Side-chain changes in a minibinder against a conserved Clostridiaceae protein

A lone phenylalanine stood out among the aliphatic and charged residues of a largely helical site on the target, a conserved protein from Clostridiaceae. All structures and binding verdicts here came from computation, not experiment.

Target sequence, possibly one domain of the protein: MTQELNNIILGEIKAFEELLKVLDKQHEYIVKNNIFKMESIVDEIEENSKNIARYEMDRRKITKGRPMTEIIREYRDEELETNYRKARKLLEELNLQKDTNETLLKQGIVYANKMLQIINPNREAKTYSVHGKMK

Starting 72-residue minibinder: MIKLLSDEEAKKRINEIYGDDDEDYDDGDFFFILLFYINPDNGFVGVIAFGETKEDVLEEYKKIKEEFEKLL

A model of the two together, with the target as the first chain:
Amino acid sequence: MTQELNNIILGEIKAFEELLKVLDKQHEYIVKNNIFKMESIVDEIEENSKNIARYEMDRRKITKGRPMTEIIREYRDEELETNYRKARKLLEELNLQKDTNETLLKQGIVYANKMLQIINPNREAKTYSVHGKMK
Amino acid sequence: MIKLLSDEEAKKRINEIYGDDDEDYDDGDFFFILLFYINPDNGFVGVIAFGETKEDVLEEYKKIKEEFEKLL
């Protein structure tokens, strides 16, 4: 049990590390406003996410709903504990990078909307008024 | 222009990745990592929703979607 579980956790660590590299690229493309690369990175993010999901499903089939902390405490497997802690730390890093990239994406949309108004101030996708006079 | 997945499309994609039958496997130790793509006309990248369950991931996606909708 613990050896199989440890092998899955090691695979997840590699998958988390790969996704973190992909998110670092996404961050770079957002900061540099490289729209074409931003589109291409989407496929990489999706493939990495699917890979992580496979490891997570495999892990849950072995643990059968038992918390990892309970299993680690029961078997006293130091390698499993070390790798589990590393995986959790990587997940925290992924979450932080994802939140950072998300914030940058929102800022980019706000900036693009402001630029559209400056270039063409008469350009409106829908009609509105201060008084709501559609009819 | 950004095109957002509907809640039904997002739920369908979660089920495609994780399967329909993992309700009893919520152990609370690892987050599900699921990517939802907001596919803009000009190549905006998708966003990732994290959560401990499929429901948590879907709720996270709904929050992200609402925030982007306010900007559009």

At the start, the binder's second strand lay against target Leu23, Gln26 and Ile45, its second helix ran along target Lys98 to Asn113, and an aromatic-rich loop reached target Glu56 and Leu91. Each mutant made two changes to the best design so far and was compared with it. Changes were carried forward only where stated.

The first mutant, F50M with L72W, left predicted affinity about the same. On the second strand, Phe50 had rested on target Leu94 and Asn95, whereas methionine met Asn95 and Lys98. At the binder's C-terminus, tryptophan turned a glancing contact with target Ile109 into a fuller one, without net benefit.

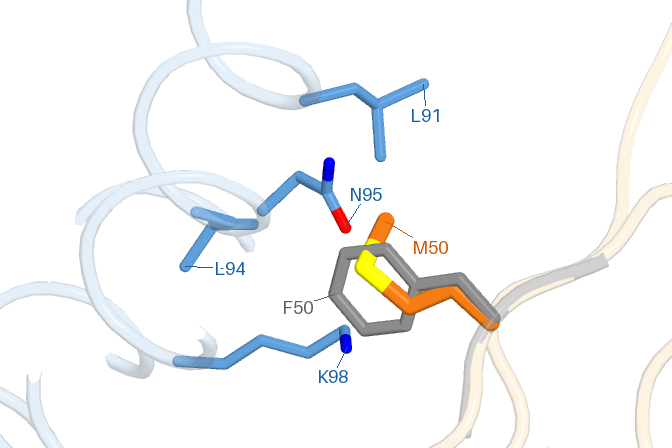
F50M, with the old side chain gray, the new one orange, and target Leu91, Leu94, Asn95 and Lys98 blue. The close-ups each come from a single predicted structure, whose polar contacts are dashed; the text counts only contacts that most of the models share.

With L35P and F44K, predicted affinity rose, and both were kept. On the first strand, proline touched target Glu46 and Ser49, where leucine had touched Ile45 and Glu46. On the second, Phe44 had leaned on target Met38, while lysine only grazed Met38, Glu39 and Val42. A positive charge may suit this acidic stretch, but the contacts did not clearly explain the gain.

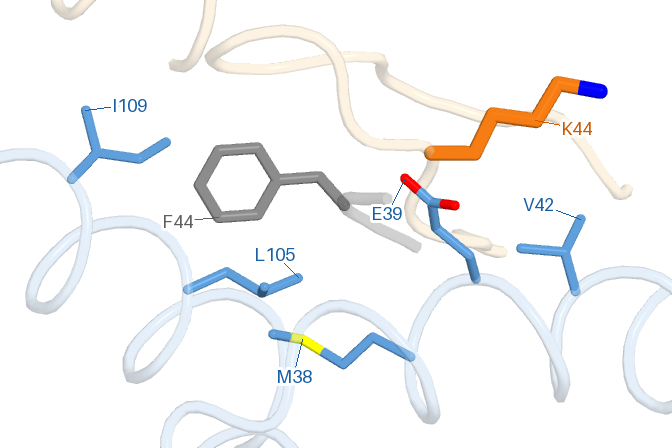
F44K beside target Met38, Glu39, Val42, Leu105 and Ile109.

The loop changes F30Y and F31Y were predicted to be tolerated, without improvement. Binder residue 30 shifted from target Glu56 and Arg60 to Arg59, Arg60, Gly65 and Arg66, hydrogen-bonding to Thr63 and the Arg66 backbone. Binder Tyr31 retained the ring's contacts with target Phe16, Ile52, Glu56 and Leu91 and added hydrogen bonds, including one to Glu12. These bonds may merely have repaid the cost of displacing water.

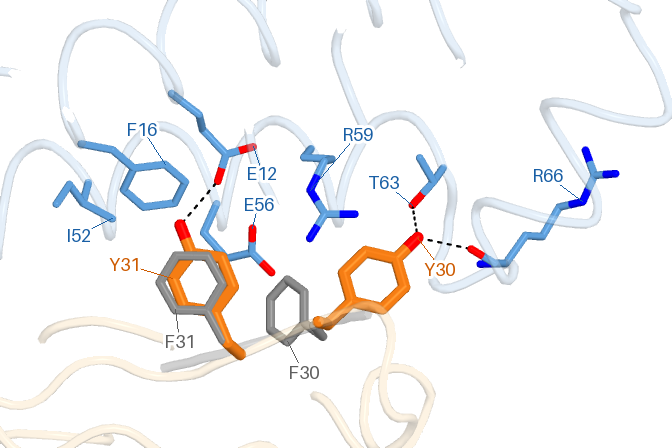
F30Y and F31Y among target Glu12, Phe16, Glu56, Thr63 and Arg66.

R13N with V45L made no appreciable difference to predicted affinity. Asparagine in the binder's first helix gave up arginine's salt bridge to target Glu46 but also escaped the like charge of Lys50, effects that may have cancelled. At strand position 45, either side chain reached target Leu105.

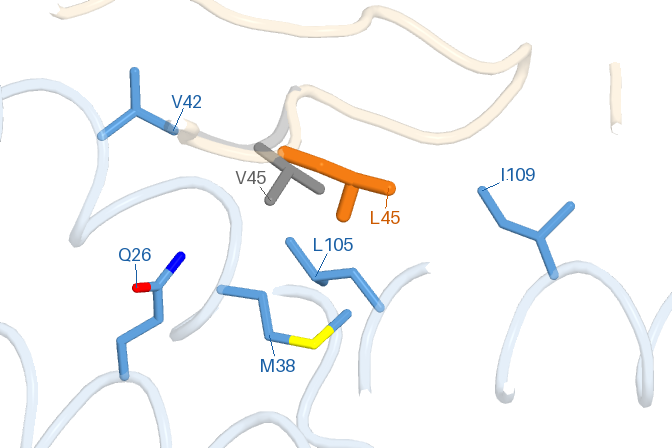
V45L near target Gln26, Met38, Val42 and Leu105.

The mutant carrying F50Y and E60Y was a poorer predicted binder. Its Tyr50 held target Leu91 and Asn95 but let go of Leu94 and Lys98. In its second helix, Tyr60 replaced a salt bridge to target Lys98 with hydrogen bonds to Lys98 and Glu102. Losing that charge pair may have cost more than was gained by easing repulsion from nearby acids.

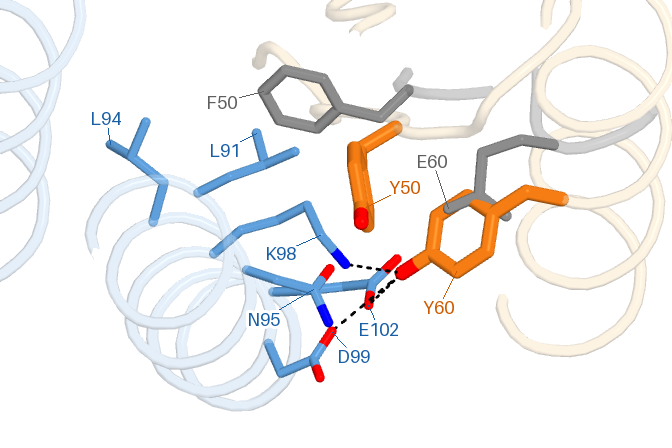
F50Y and E60Y with target Leu91, Leu94, Asn95, Lys98 and Glu102.

After I33L and G46R, predicted affinity fell. First-strand residue 33 moved from target Ser49 and Ala53 to Ile52. On the second strand, arginine preserved glycine's backbone hydrogen bond to target Gln26 and added contact with Val42, while binder Pro35 lost target Glu46. A long side chain replacing glycine may have disturbed the seating of the strands.

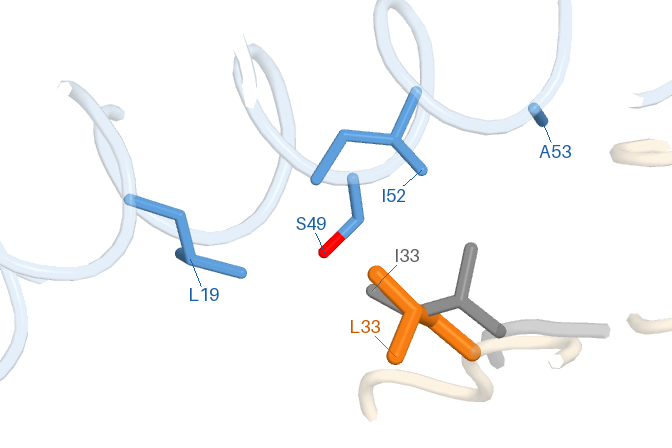
I33L beside target Leu19, Ser49, Ile52 and Ala53.

Combining F50T with E67M left predicted affinity essentially level. Threonine gave up the ring's contacts with target Leu91 and Leu94, but hydrogen-bonded to Asn95 and still touched Lys98. In the second helix, Met67 lay against target Lys106 in place of a salt bridge. Neither the ring nor that bridge appeared indispensable.

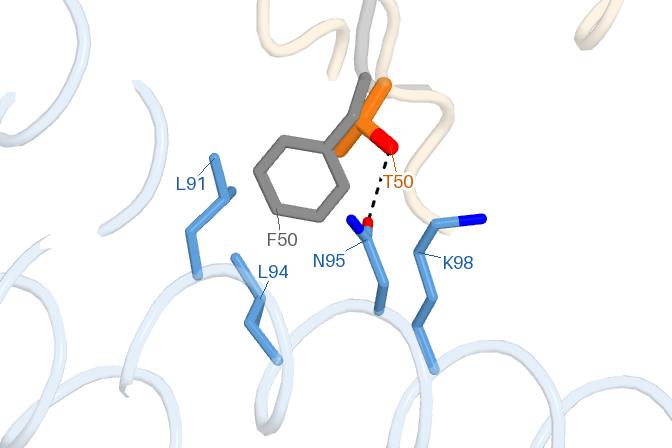
F50T with target Leu91, Leu94, Asn95 and Lys98.

The K44S and E67K mutant was expected to be a weaker binder. Serine, like the lysine before it, only brushed target Met38, Glu39 and Val42. At binder position 67, attraction to target Lys106 became repulsion. Since a neutral methionine had been tolerated there, the opposing charge seemed a likelier cause than the missing bridge.

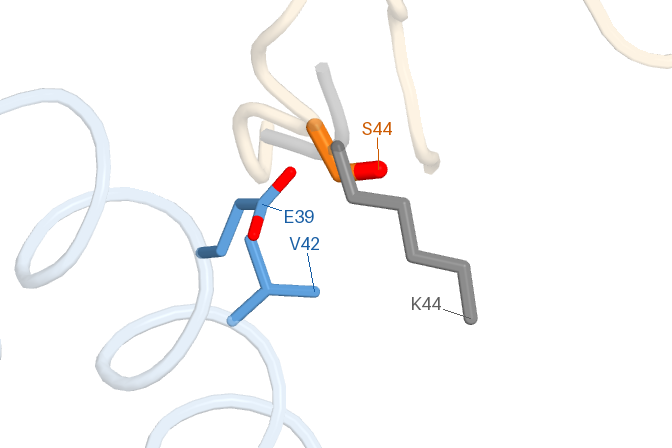
K44S near target Glu39 and Val42.

G28A and K44E together were predicted to be neutral. Alanine in the binder's loop lost glycine's faint contact with target Arg88, and glutamate skimmed target Met38, Glu39 and Val42 as lysine had. Tolerance of this reversal argued against positive charge at position 44 as the source of the earlier gain.

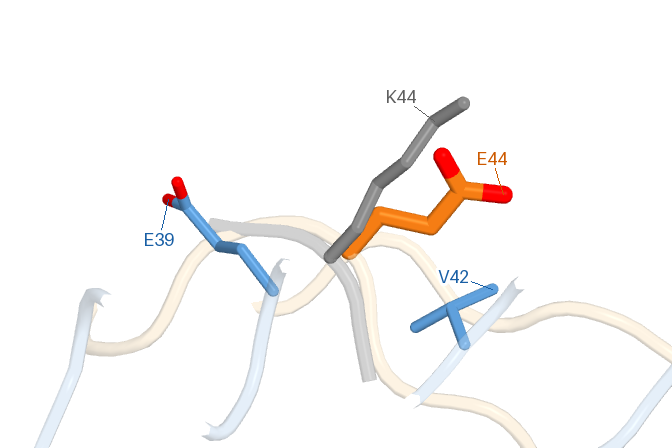
K44E near target Glu39 and Val42.

With P35K and E67D, predicted affinity was lower. Lysine traded proline's contact with target Ser49 for Val42 and a salt bridge to Glu46. Aspartate maintained the bridge to target Lys106 but sat near the like-charged Glu102. Elsewhere, hydrophobic contacts with target Leu19, Ile52 and Ala53 were lost, suggesting that the new charge pair could not offset a looser fit.

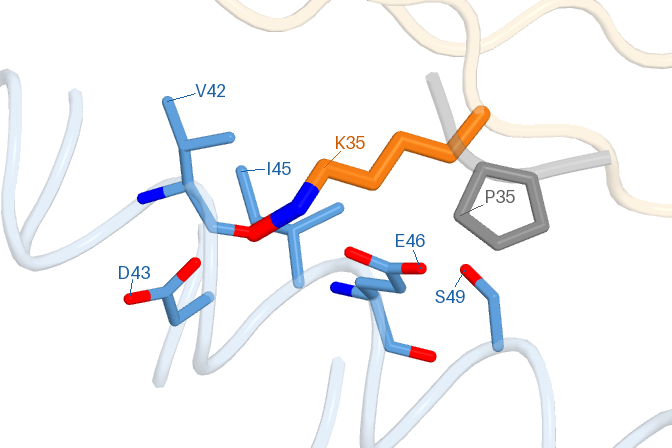
P35K among target Val42, Asp43, Ile45, Glu46 and Ser49.

Y25N paired with P35R was predicted to be damaging. In the binder's loop, Tyr25 had covered target Arg60, Lys64 and Gly65, whereas asparagine scarcely reached Arg60. Arginine lost proline's hold on target Glu46 and Ser49 and found no stable partner, and binder Phe31 parted from target Phe16. Either change could have been responsible.

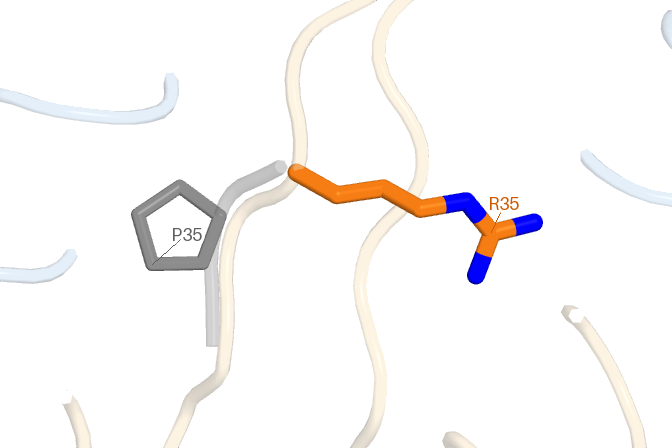
P35R, with the old binder laid onto the new pose and no target residue near enough to draw.

On introducing D27Y and E60W, predicted affinity fell sharply. The binder's loop residue Asp27 had formed a salt bridge with target Arg59, and its Glu60 another with target Lys98. The mutant could not be placed reliably, so its contacts were unknown. Replacing two charge pairs with bulky rings at once was a plausible cause.

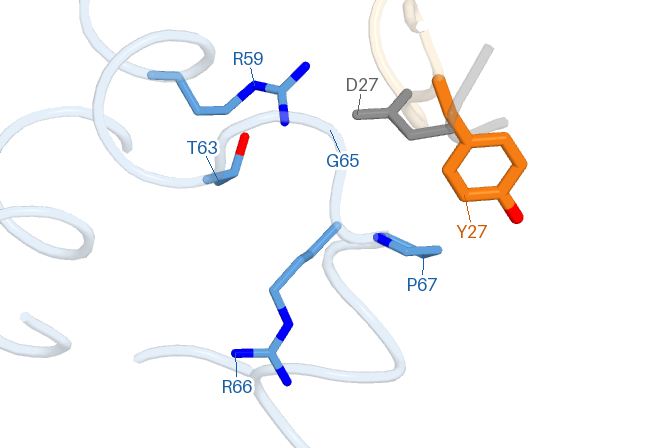
D27Y laid onto the earlier design's pose, with target Arg59, Thr63, Gly65, Arg66 and Pro67.

Y18F and P40L gave a better predicted binder, which became the best design so far. Loop residue 18 stayed on target Ala53 and Met57, a nonpolar patch that may suit a ring without a hydroxyl. On the first strand, leucine reached target Ile109, where proline had lacked a steady partner. Binder Tyr37 also gained target Val42, and neither change could be credited alone.

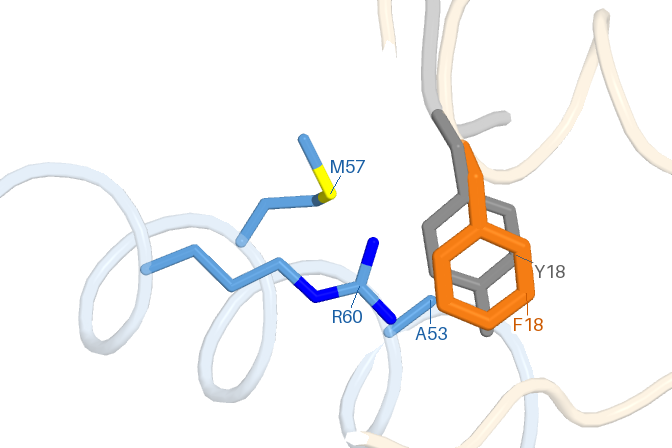
Y18F beside target Ala53, Met57 and Arg60.

F31E with L40W lowered predicted affinity. Binder Phe31 had contacted target Phe16, Ile52, Glu56 and Leu91, and glutamate retained only Leu91. Tryptophan added target Leu105 to leucine's contact with Ile109. The loss therefore probably arose from putting a carboxylate into a largely hydrophobic pocket bordered by acids.

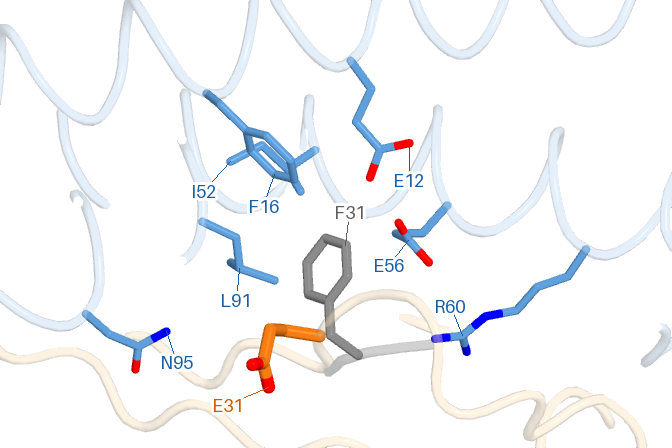
F31E among target Glu12, Phe16, Ile52, Glu56 and Leu91.

R13K and V47L were predicted to be advantageous and were carried forward. Lysine preserved arginine's salt bridge with target Glu46. On the second strand, valine had rested on target Glu102, while leucine lightly touched Ile45, Glu102 and Leu105. Binder Asp29 regained target Tyr84, but the contacts at the changed positions offered no clear explanation.

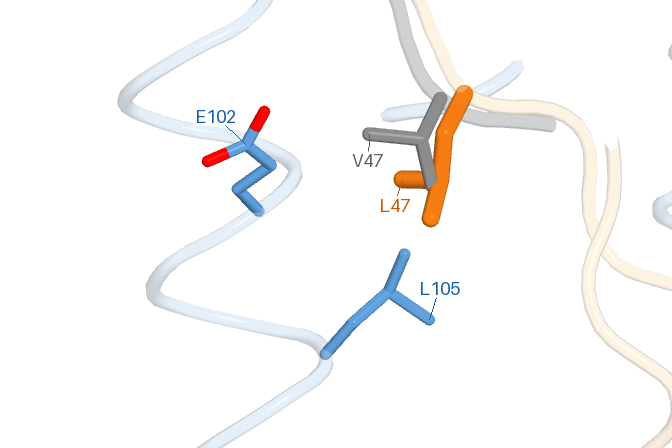
V47L near target Glu102 and Leu105.

With the loop changes G19P and E52Y, predicted affinity was higher, and both were retained. Neither original residue had made a lasting contact. Proline now lay on target Met57, as did binder Phe30, while tyrosine just reached target Arg88. Besides adding nonpolar contact, proline may have stiffened the loop.

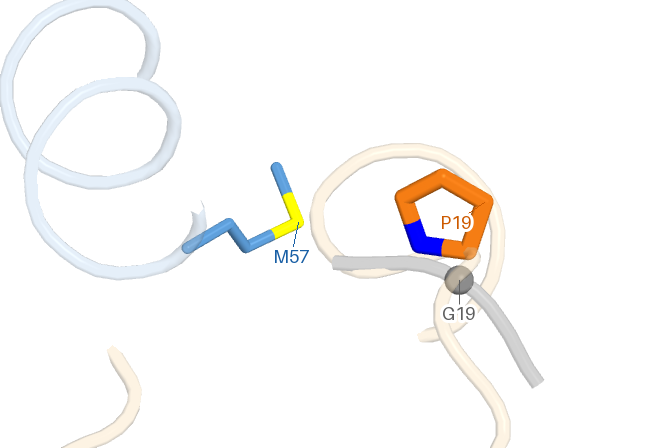
G19P beside target Met57.

The D29Y and N42Y mutant was a poorer predicted binder. Its loop residue Asp29 had hydrogen-bonded to target Tyr84, Arg88 and the Met68 backbone. Tyrosine contacted target Phe16, Tyr84, Ala87 and Arg88 but made none of those bonds. Loop residue 42 touched target Ile35 either way, so the lost polar network was the likelier cause.

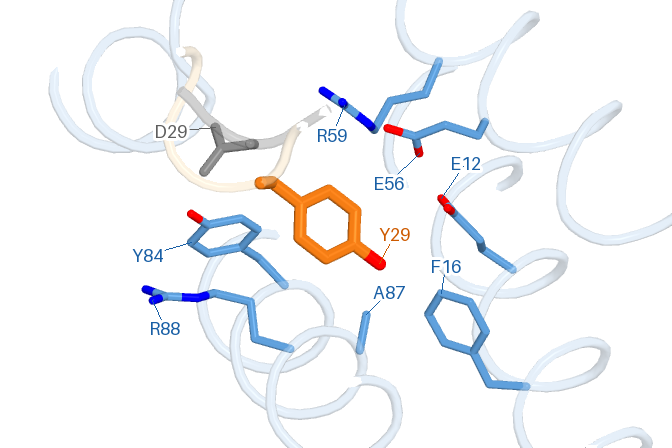
D29Y among target Phe16, Tyr84, Ala87 and Arg88.

F30V and F31A were expected to make a weaker binder. Valine held target Glu56 and Arg60 but lost Met57. Alanine lost target Phe16 and Ile52, leaving contact with Leu91 and a backbone hydrogen bond to Glu56. Small side chains apparently left unfilled the space that phenylalanine or tyrosine could occupy.

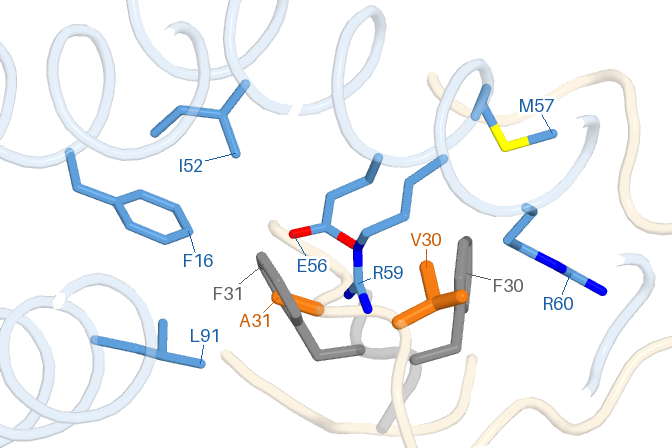
F30V and F31A with target Phe16, Ile52, Glu56, Met57, Arg60 and Leu91.

When F32D and L71Q were combined, predicted affinity fell. On the first strand, aspartate formed a salt bridge to target Arg60, where phenylalanine had made no consistent contact. In the second helix, residue 71 moved from target Lys106 to Ile109 and Val110, keeping its backbone bond to Asn113. A polar amide may suit those nonpolar partners poorly, and contacts lost elsewhere with target Met38 and Met57 may have contributed.

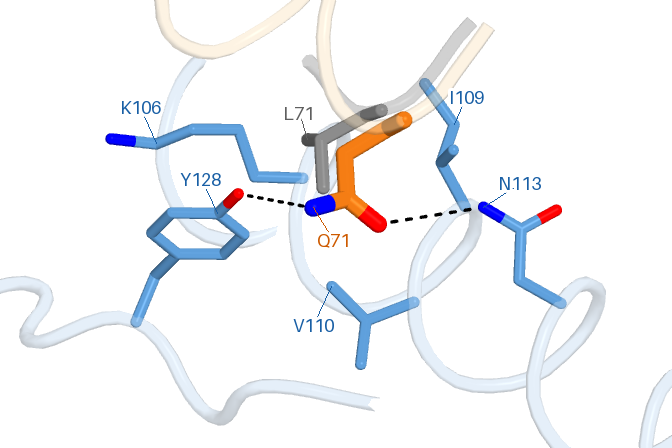
L71Q near target Lys106, Ile109, Val110 and Asn113.

The best design overall carried R13K, Y18F, G19P, L35P, P40L, F44K, V47L and E52Y. Its predicted affinity was far higher than that of the starting design, and its interface was modelled with confidence.

Final sequence: MIKLLSDEEAKKKINEIFPDDDEDYDDGDFFFILPFYINLDNGKVGLIAFGYTKEDVLEEYKKIKEEFEKLL

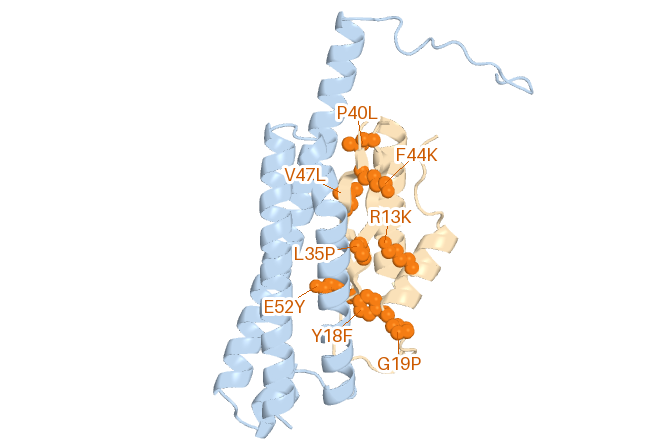
The final complex, with the target pale blue, the binder pale orange and side chains differing from the start as orange spheres.

Although paired changes left individual contributions uncertain, the predictions favored an aromatic ring at binder position 31, against target Phe16, Ile52 and Leu91, supported by rings at binder positions 25 and 30 around target Arg60. They favored binder Asp29 for its hydrogen bonds, and acids at positions 27 and 60 facing target Arg59 and Lys98. Binder Phe18 and Pro19 suited target Met57, and compact Pro35 suited the surface at target Glu46 and Ser49. Binder Gly46 hydrogen-bonded to target Gln26, while binder Ile48 and Phe68 supplied hydrophobic contacts that were never varied.

Binder positions 13, 44 and 50 accepted quite different side chains. The predictions disfavored mutants with a small or acidic residue at 31, a long basic one at 35 or 46, a positive charge at 67, or aromatics replacing the acids at 27, 29 and 60. An added salt bridge or hydrogen bond was no assurance of higher predicted affinity, particularly when existing packing was lost.